# Fitting an antibody Fv to ribosomal protein uL23

The surface this antibody covers on uL23, a large ribosomal subunit protein from Picrophilus torridus, brings together an N-terminal strand, neighboring helices and the C-terminal tail. Much of it is hydrophobic, with charged side chains alongside. All structures and binding effects described here are computed, not measured.

Target: MDYIISPIVTEKTTLMMEKENKITFLVNRKATKEAIKNEVEARFNVKVAKVNMMIAKNGKKAIVTLAKDFSAEEVGGRMGIF

Starting Fv: VH: QVQLQESGPGLVKPSETLSLTCAVSGYSSIGDYSWGWIRQPPGKGLEWIGSINQIGRTKYNPSLKSRVTISVDTSKNQFSLKLSSVTAADTAVYYCAGLDILYTSFLNWGQGTLVTVSS VL: QSVLTQPPSVSAAPGQKVTISCSGSSSSTGYGFLSWYQQLPGTAPKRLIYDNGKRDSGIPDRFSGSKSGTSATLGITGLQTGDEADYYCGTILSPTLFVFGGGTKLEIK

This is the structural model for those sequences.
Amino acid sequence: MDYIISPIVTEKTTLMMEKENKITFLVNRKATKEAIKNEVEARFNVKVAKVNMMIAKNGKKAIVTLAKDFSAEEVGGRMGIF
Amino acid sequence: QVQLQESGPGLVKPSETLSLTCAVSGYSSIGDYSWGWIRQPPGKGLEWIGSINQIGRTKYNPSLKSRVTISVDTSKNQFSLKLSSVTAADTAVYYCAGLDILYTSFLNWGQGTLVTVSS
Amino acid sequence: QSVLTQPPSVSAAPGQKVTISCSGSSSSTGYGFLSWYQQLPGTAPKRLIYDNGKRDSGIPDRFSGSKSGTSATLGITGLQTGDEADYYCGTILSPTLFVFGGGTKLEIK
Repeated sequence: MDYIISPIVTEKTTLMMEKENKITFLVNRKATKEAIKNEVEARFNVKVAKVNMMIAKNGKKAIVTLAKDFSAEEVGGRMGIF
Repeated sequence: QVQLQESGPGLVKPSETLSLTCAVSGYSSIGDYSWGWIRQPPGKGLEWIGSINQIGRTKYNPSLKSRVTISVDTSKNQFSLKLSSVTAADTAVYYCAGLDILYTSFLNWGQGTLVTVSS
Repeated sequence: QSVLTQPPSVSAAPGQKVTISCSGSSSSTGYGFLSWYQQLPGTAPKRLIYDNGKRDSGIPDRFSGSKSGTSATLGITGLQTGDEADYYCGTILSPTLFVFGGGTKLEIK
């Protein structure tokens, strides 16, 4: 099941990706932290250290922190973020 | 309902700058999306030229990088391509396209415009 | 030549099936997600398949995509004369480089 709708790309989220090893996604309202962790790990072949969820104007968003050995910048490069 | 339309001169002289604009309709602000340019020489395959993301960062095909500028004008809902110092090898159909960033692919395409480089 | 290799052409009769391959090196084709595009004569390309094998809205299920290792395949069953087109694979090879395959002309005879 696909809970991730799209990456959220702003100057703030890009800085978080570069400085804090985090990627921000717009996600389905029914998404749980565990569902997002599993989808990110499976889609990008990485390990997720943490998922923070919050409500945004246009839906639910997830801030995904990758484990130390994995790079959010590298994952962003595999998407069209860069 | 996103629609893209290329515009610009169909004929450009060698050594001059090729300049194209893509008008986008169906979005209130194109600055929230990523855009790209692709070209196709007559009878040949597709070549990615470059892309620009939501915060104005660009990526260019290394074979063209020194000659390419892509920019966005959010006030006009347009993005543009400039390719400097053109030669006959730059004769192609030029497409603008919208990037589907989660899947790293081009979803929305303009109809294309032929640019001929000739004296 | 493109770093993504496709056969220059394939042909088959209406109702038959074909496969179109897209091959690259292990490091290049494993980096990003792969998409397929159809270009009907005289028209712009149109995305058929994304995320290695997902169909775009409105694409019939006789179109399929798969990817294994450094190779991807577009399958088309129940061929119709309207399927005659050029087909391109595309993927990101590195953070700064997107490429298309060389293209495959499908002829329906």

Numbering runs sequentially along each chain. Antibody residues are marked heavy or light, and unmarked residues are the target's.

At the start, CDR-H3 lies across I4, P7, R43 and R78 through G80. CDR-H2 reaches V9 through E11 and the terminal F82, while the light chain meets D2, R43, F44, G77 and R78. Each mutant is built on the template, the best design so far.

## 1. Heavy I30Y, I55L, T104P; light T96G

Relative to the starting template, these mutations are predicted to favor complex formation. In CDR-H2, heavy L55 packs against V9 and T10, where isoleucine met T10, E11 and T14. In CDR-H3, heavy P104 gives up threonine's hydrogen bond to the R78 backbone and rests against M79 and G80, perhaps stiffening the loop usefully. Heavy Y30 stays off the target and light G96 grazes F82. Credit cannot be divided, and all four enter the template.

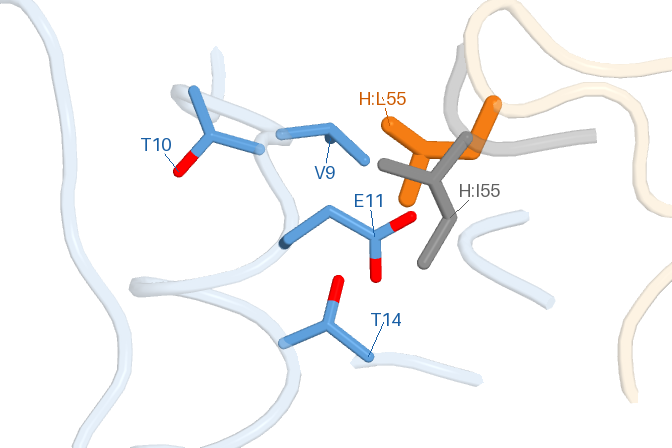
Heavy I55L, with the old side chain gray, the new one orange, and target V9, T10, E11 and T14 blue. In every panel, a dashed line is a polar contact in that particular model; the text goes by what most predictions agree on, which may be fewer bonds.

## 2. Heavy N53M, Y103D; light F33W

There is reason to expect much weaker binding from this set. Heavy M53 moves to G80, abandoning asparagine's packing and hydrogen bond with F82. Heavy D103 and light W33 both lose their predecessors' contact with R43, the pose shifts, and the salt bridge from light D51 to R43 breaks. An aromatic face may suit this arginine better than an extra carboxylate. The template stands.

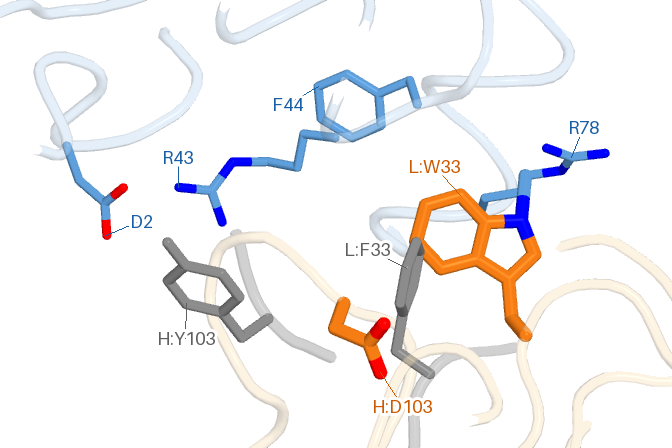
Light F33W and heavy Y103D beside D2, R43, F44 and R78.

## 3. Heavy N53A, I101L; light L93V

Placed in the template, these mutations shift predicted binding favorably. Heavy A53 still touches F82, so asparagine's hydrogen bond appears dispensable. Heavy L101 keeps P7 and adds I81 and a main-chain hydrogen bond with G80, suggesting that leucine's branching fits the tail better. Light position 93 makes no lasting contact either way. All three are kept.

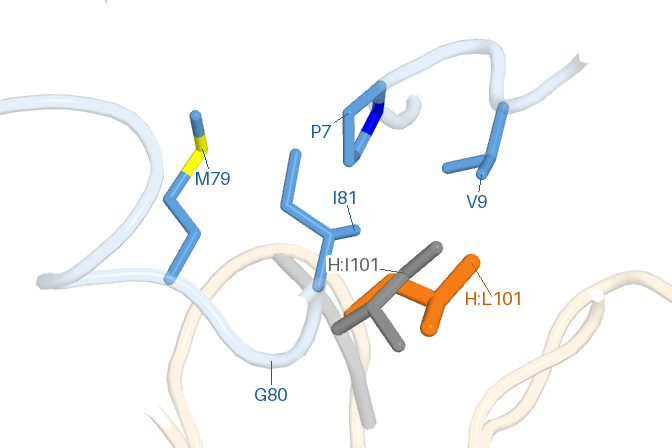
Heavy I101L among P7, V9, M79, G80 and I81.

## 4. Heavy I52M, L99T, L102F; light P95H

Against the template, this combination seems to strongly disfavor the modelled complex and is dropped. Previously, heavy L102 sat against I4, P7 and R43, heavy L99 against G80 and light P95 against G77, while heavy I52 skimmed F82. Bulkier rings could crowd these sites, but no reliable pose emerges to show it.

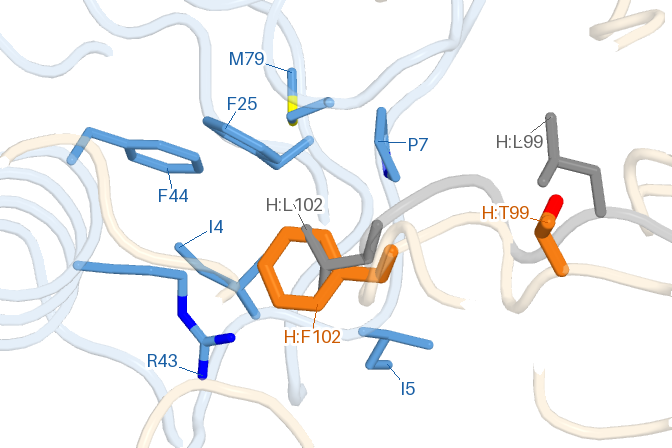
Heavy L102F and L99T near I4, P7, F25, R43 and M79.

## 5. Heavy L101F, Y103W; light F33W, I92F

We can expect these mutations to weaken binding greatly, so none is retained. Each enlarges a residue already in contact: heavy L101 with P7 and I81, heavy Y103 with R43, light F33 with F44 and R78, and light I92 with R78. Overpacking is plausible, though the mutant cannot be placed with confidence.

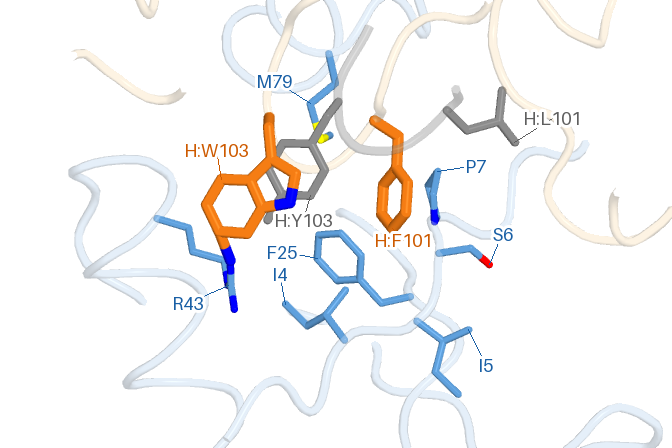
Heavy L101F and Y103W near I4, P7, F25, R43 and M79.

## 6. Heavy L101R; light Y31E, I92F

In the template, these mutations shift computed binding sharply for the worse and are discarded. Heavy R101 loses leucine's packing and main-chain hydrogen bond, merely brushing a nonpolar patch that probably cannot accommodate its charge. Light E31 trades tyrosine's hydrogen bond to the G77 backbone for a salt bridge with R78, but also approaches the like-charged E74. Light F92 maintains contact with R78.

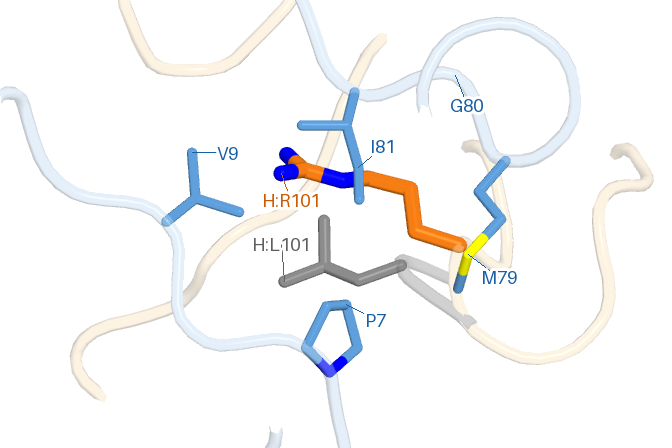
Heavy L101R among P7, V9, M79, G80 and I81.

## 7. Light P95K

Relative to the template, light P95K is predicted to strongly disfavor complex formation. The proline, in CDR-L3, rests on G77, and with lysine there is no dependable pose. This lone mutation ties the loss to one position. A compact ring likely suits the close approach to glycine while holding the loop's shape. Proline stays.

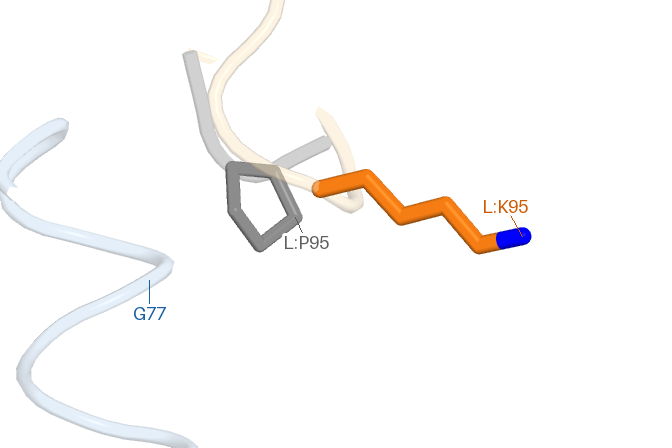
Light P95K next to G77.

## 8. Heavy D100E

There is reason to expect that heavy D100E strengthens binding. Aspartate only grazes G80 and glutamate has no persistent contact, so the effect is probably indirect, through the seating of CDR-H3. The main-chain hydrogen bond between heavy L101 and G80 gives way to one between heavy L102 and M79. Heavy L101 leaves I81 and, with heavy P104, settles against G80. The glutamate joins the template.

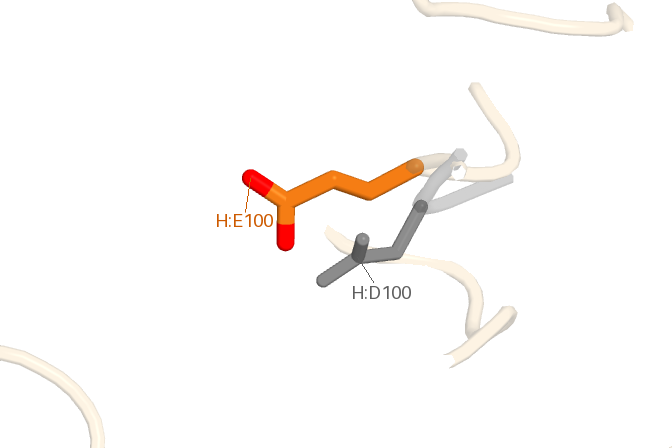
Heavy D100E, with no target residue close enough to draw.

## 9. Heavy S51A, Q54M, L102I, Y103N

Introduced together, these mutations move predicted binding unfavorably and are set aside. Heavy M54 engages V9 more than glutamine did, heavy A51 still skims F82, and heavy I102 retains I4, P7 and the hydrogen bond with M79. However, packing against M79 disappears, and heavy N103 loses tyrosine's contact with R43. Either loss could contribute.

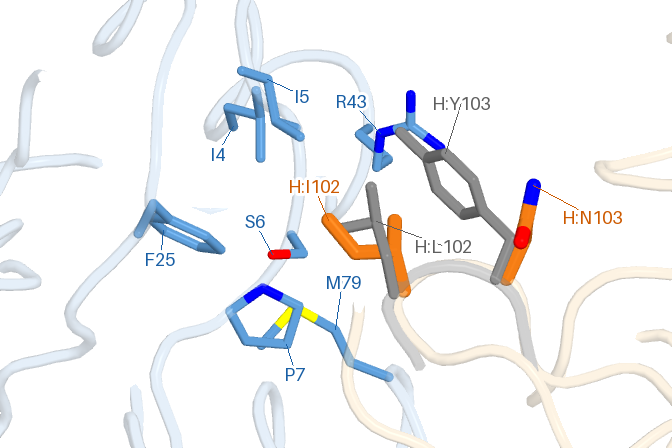
Heavy L102I and Y103N near I4, S6, P7, R43 and M79.

## 10. Light S28N, G32N

Compared with the template, this CDR-L1 pair seems to disfavor the modelled complex and is not kept. Neither original residue holds the target, and of the replacements only light N32 brushes it, at R78. Light I92 meanwhile loses R78. Replacing glycine may disturb the loop, but the contacts explain little.

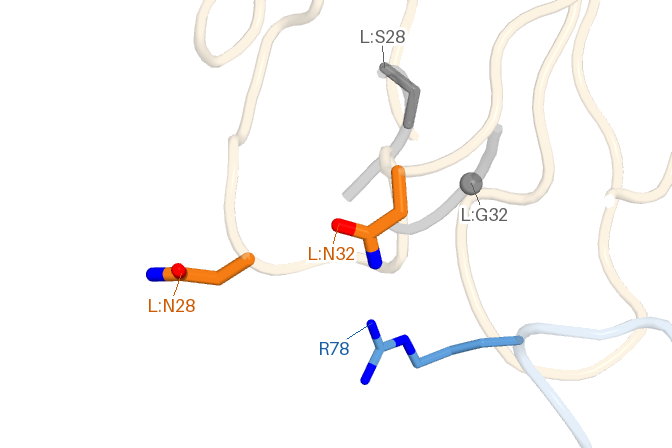
Light G32N and S28N with R78.

## 11. Heavy D32T; light D51S

These two mutations are expected to make binding stronger. In CDR-L2, light S51 replaces a salt bridge to R43 with hydrogen bonds to the same residue, one involving backbone, and heavy Y103 gains F44. Heavy T32, like the aspartate, remains peripheral near S6. A small neutral partner may let R43 and the nearby aromatics settle better, though neither mutation is tested alone. Both carry forward.

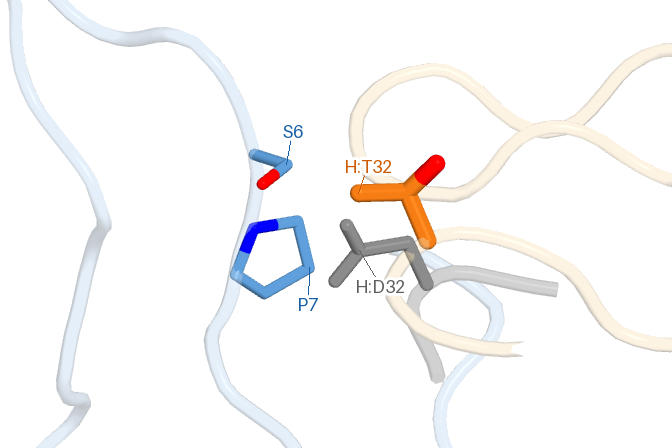
Heavy D32T beside S6 and P7.

## 12. Light I92Y, G96W

Placed in the template, this pair causes a large unfavorable shift in predicted binding. Light I92 had packed against R78 and light G96 had grazed F82, yet neither aromatic finds a stable contact. Light P95 also leaves G77, suggesting that CDR-L3 cannot take the bulk and stay seated. The template is unchanged.

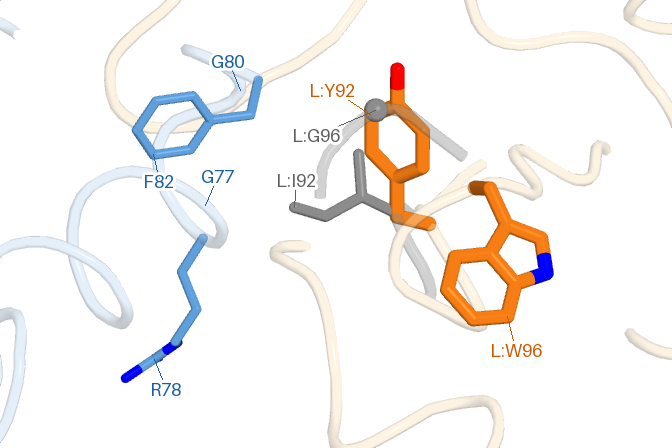
Light I92Y and G96W with G77, R78, G80 and F82.

## 13. Heavy L101K, L102K, P104R; light I92L

Relative to the template, these mutations are computed to disfavor association heavily and are rejected. Three positive charges replace CDR-H3 residues covering I4, P7 and R78 through G80, and another partner of R78, light I92, changes shape. Burying those charges is the likely cost, although the pose is too uncertain to interpret.

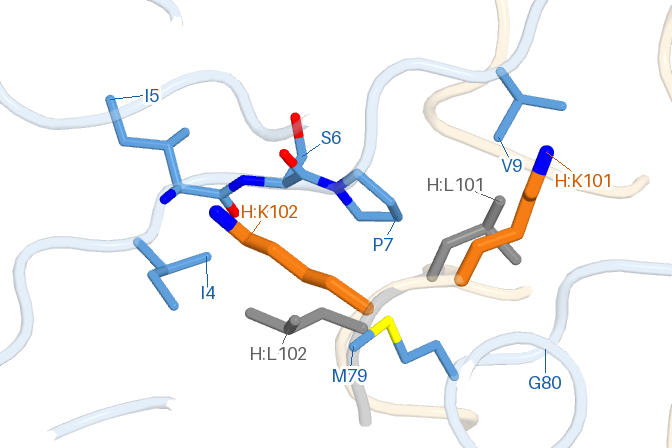
Heavy L102K and L101K, laid onto the template's pose, near I4, P7, V9, M79 and G80.

## 14. Heavy S51D, T58P

There is reason to expect weaker binding from this CDR-H2 pair, which is left behind. Both positions lose their faint contact with F82, as heavy A53 loses its firmer one, and CDR-L3 releases G77 and R78. A new charge and a constrained backbone may distort the seat for the target's terminus.

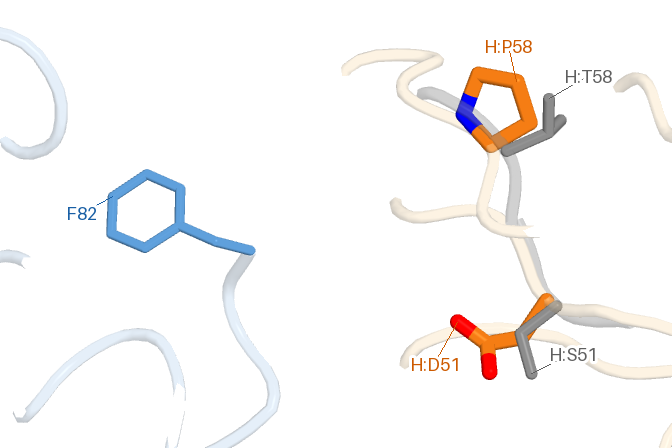
Heavy S51D and T58P with F82.

## 15. Heavy L55Y; light G96A

Added to the template, these mutations shift predicted binding steeply downward, and neither is adopted. Heavy Y55 touches only T10, whereas leucine spans V9 through E11. Light A96 meets F82 more fully than glycine, but light I92 and P95 lose R78 and G77. Even a methyl group may unseat CDR-L3, though the tyrosine could equally be responsible.

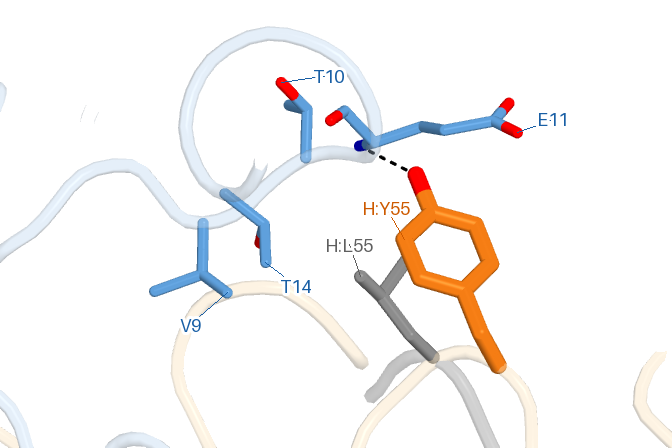
Heavy L55Y beside V9, T10, E11 and T14.

## The final design and what uL23 wants

Mutant 11 is the best overall, with a confidently modelled interface and far better predicted binding than the start. It carries heavy I30Y, D32T, N53A, I55L, D100E, I101L and T104P, plus light D51S, L93V and T96G.

Final Fv: VH: QVQLQESGPGLVKPSETLSLTCAVSGYSSYGTYSWGWIRQPPGKGLEWIGSIAQLGRTKYNPSLKSRVTISVDTSKNQFSLKLSSVTAADTAVYYCAGLELLYPSFLNWGQGTLVTVSS VL: QSVLTQPPSVSAAPGQKVTISCSGSSSSTGYGFLSWYQQLPGTAPKRLIYSNGKRDSGIPDRFSGSKSGTSATLGITGLQTGDEADYYCGTIVSPGLFVFGGGTKLEIK

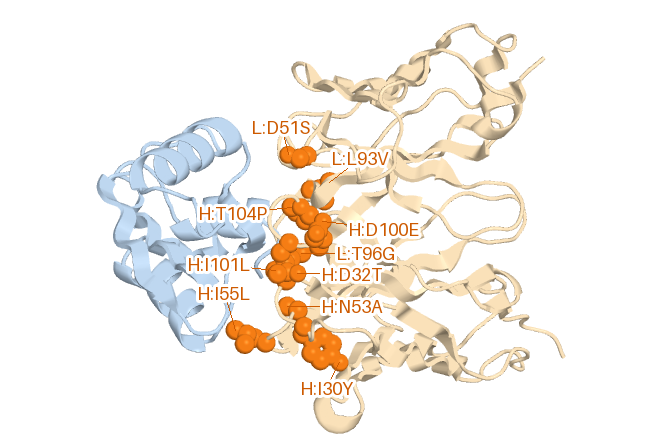
The final complex, with the target pale blue, the binder pale orange and side chains that differ from the start as orange spheres.

The predictions favor a nonpolar center of moderate size: heavy L101, L102 and P104 over I4, P7 and R78 through G80, with a main-chain hydrogen bond to M79 and apparently indirect help from heavy E100. In CDR-H2 they favor leucine at heavy 55 across V9 through E11, and a small heavy A53 against F82, which heavy S34, R57 and K59 also enclose.

Around R43 and F44, the preferred partners are the aromatic heavy Y103 and light F33 with the small, polar light S51, while light K54 pairs with D2. Light Y31 and I92 cover R78, and light P95, followed by glycine, fits against G77.

Since most mutations come in groups, the firmest single-position preferences are heavy E100 and light P95. More broadly, the predictions argue against charge in the hydrophobic center, larger aromatics at contacts already filled, loss of the ring beside R43, and added bulk in CDR-L3.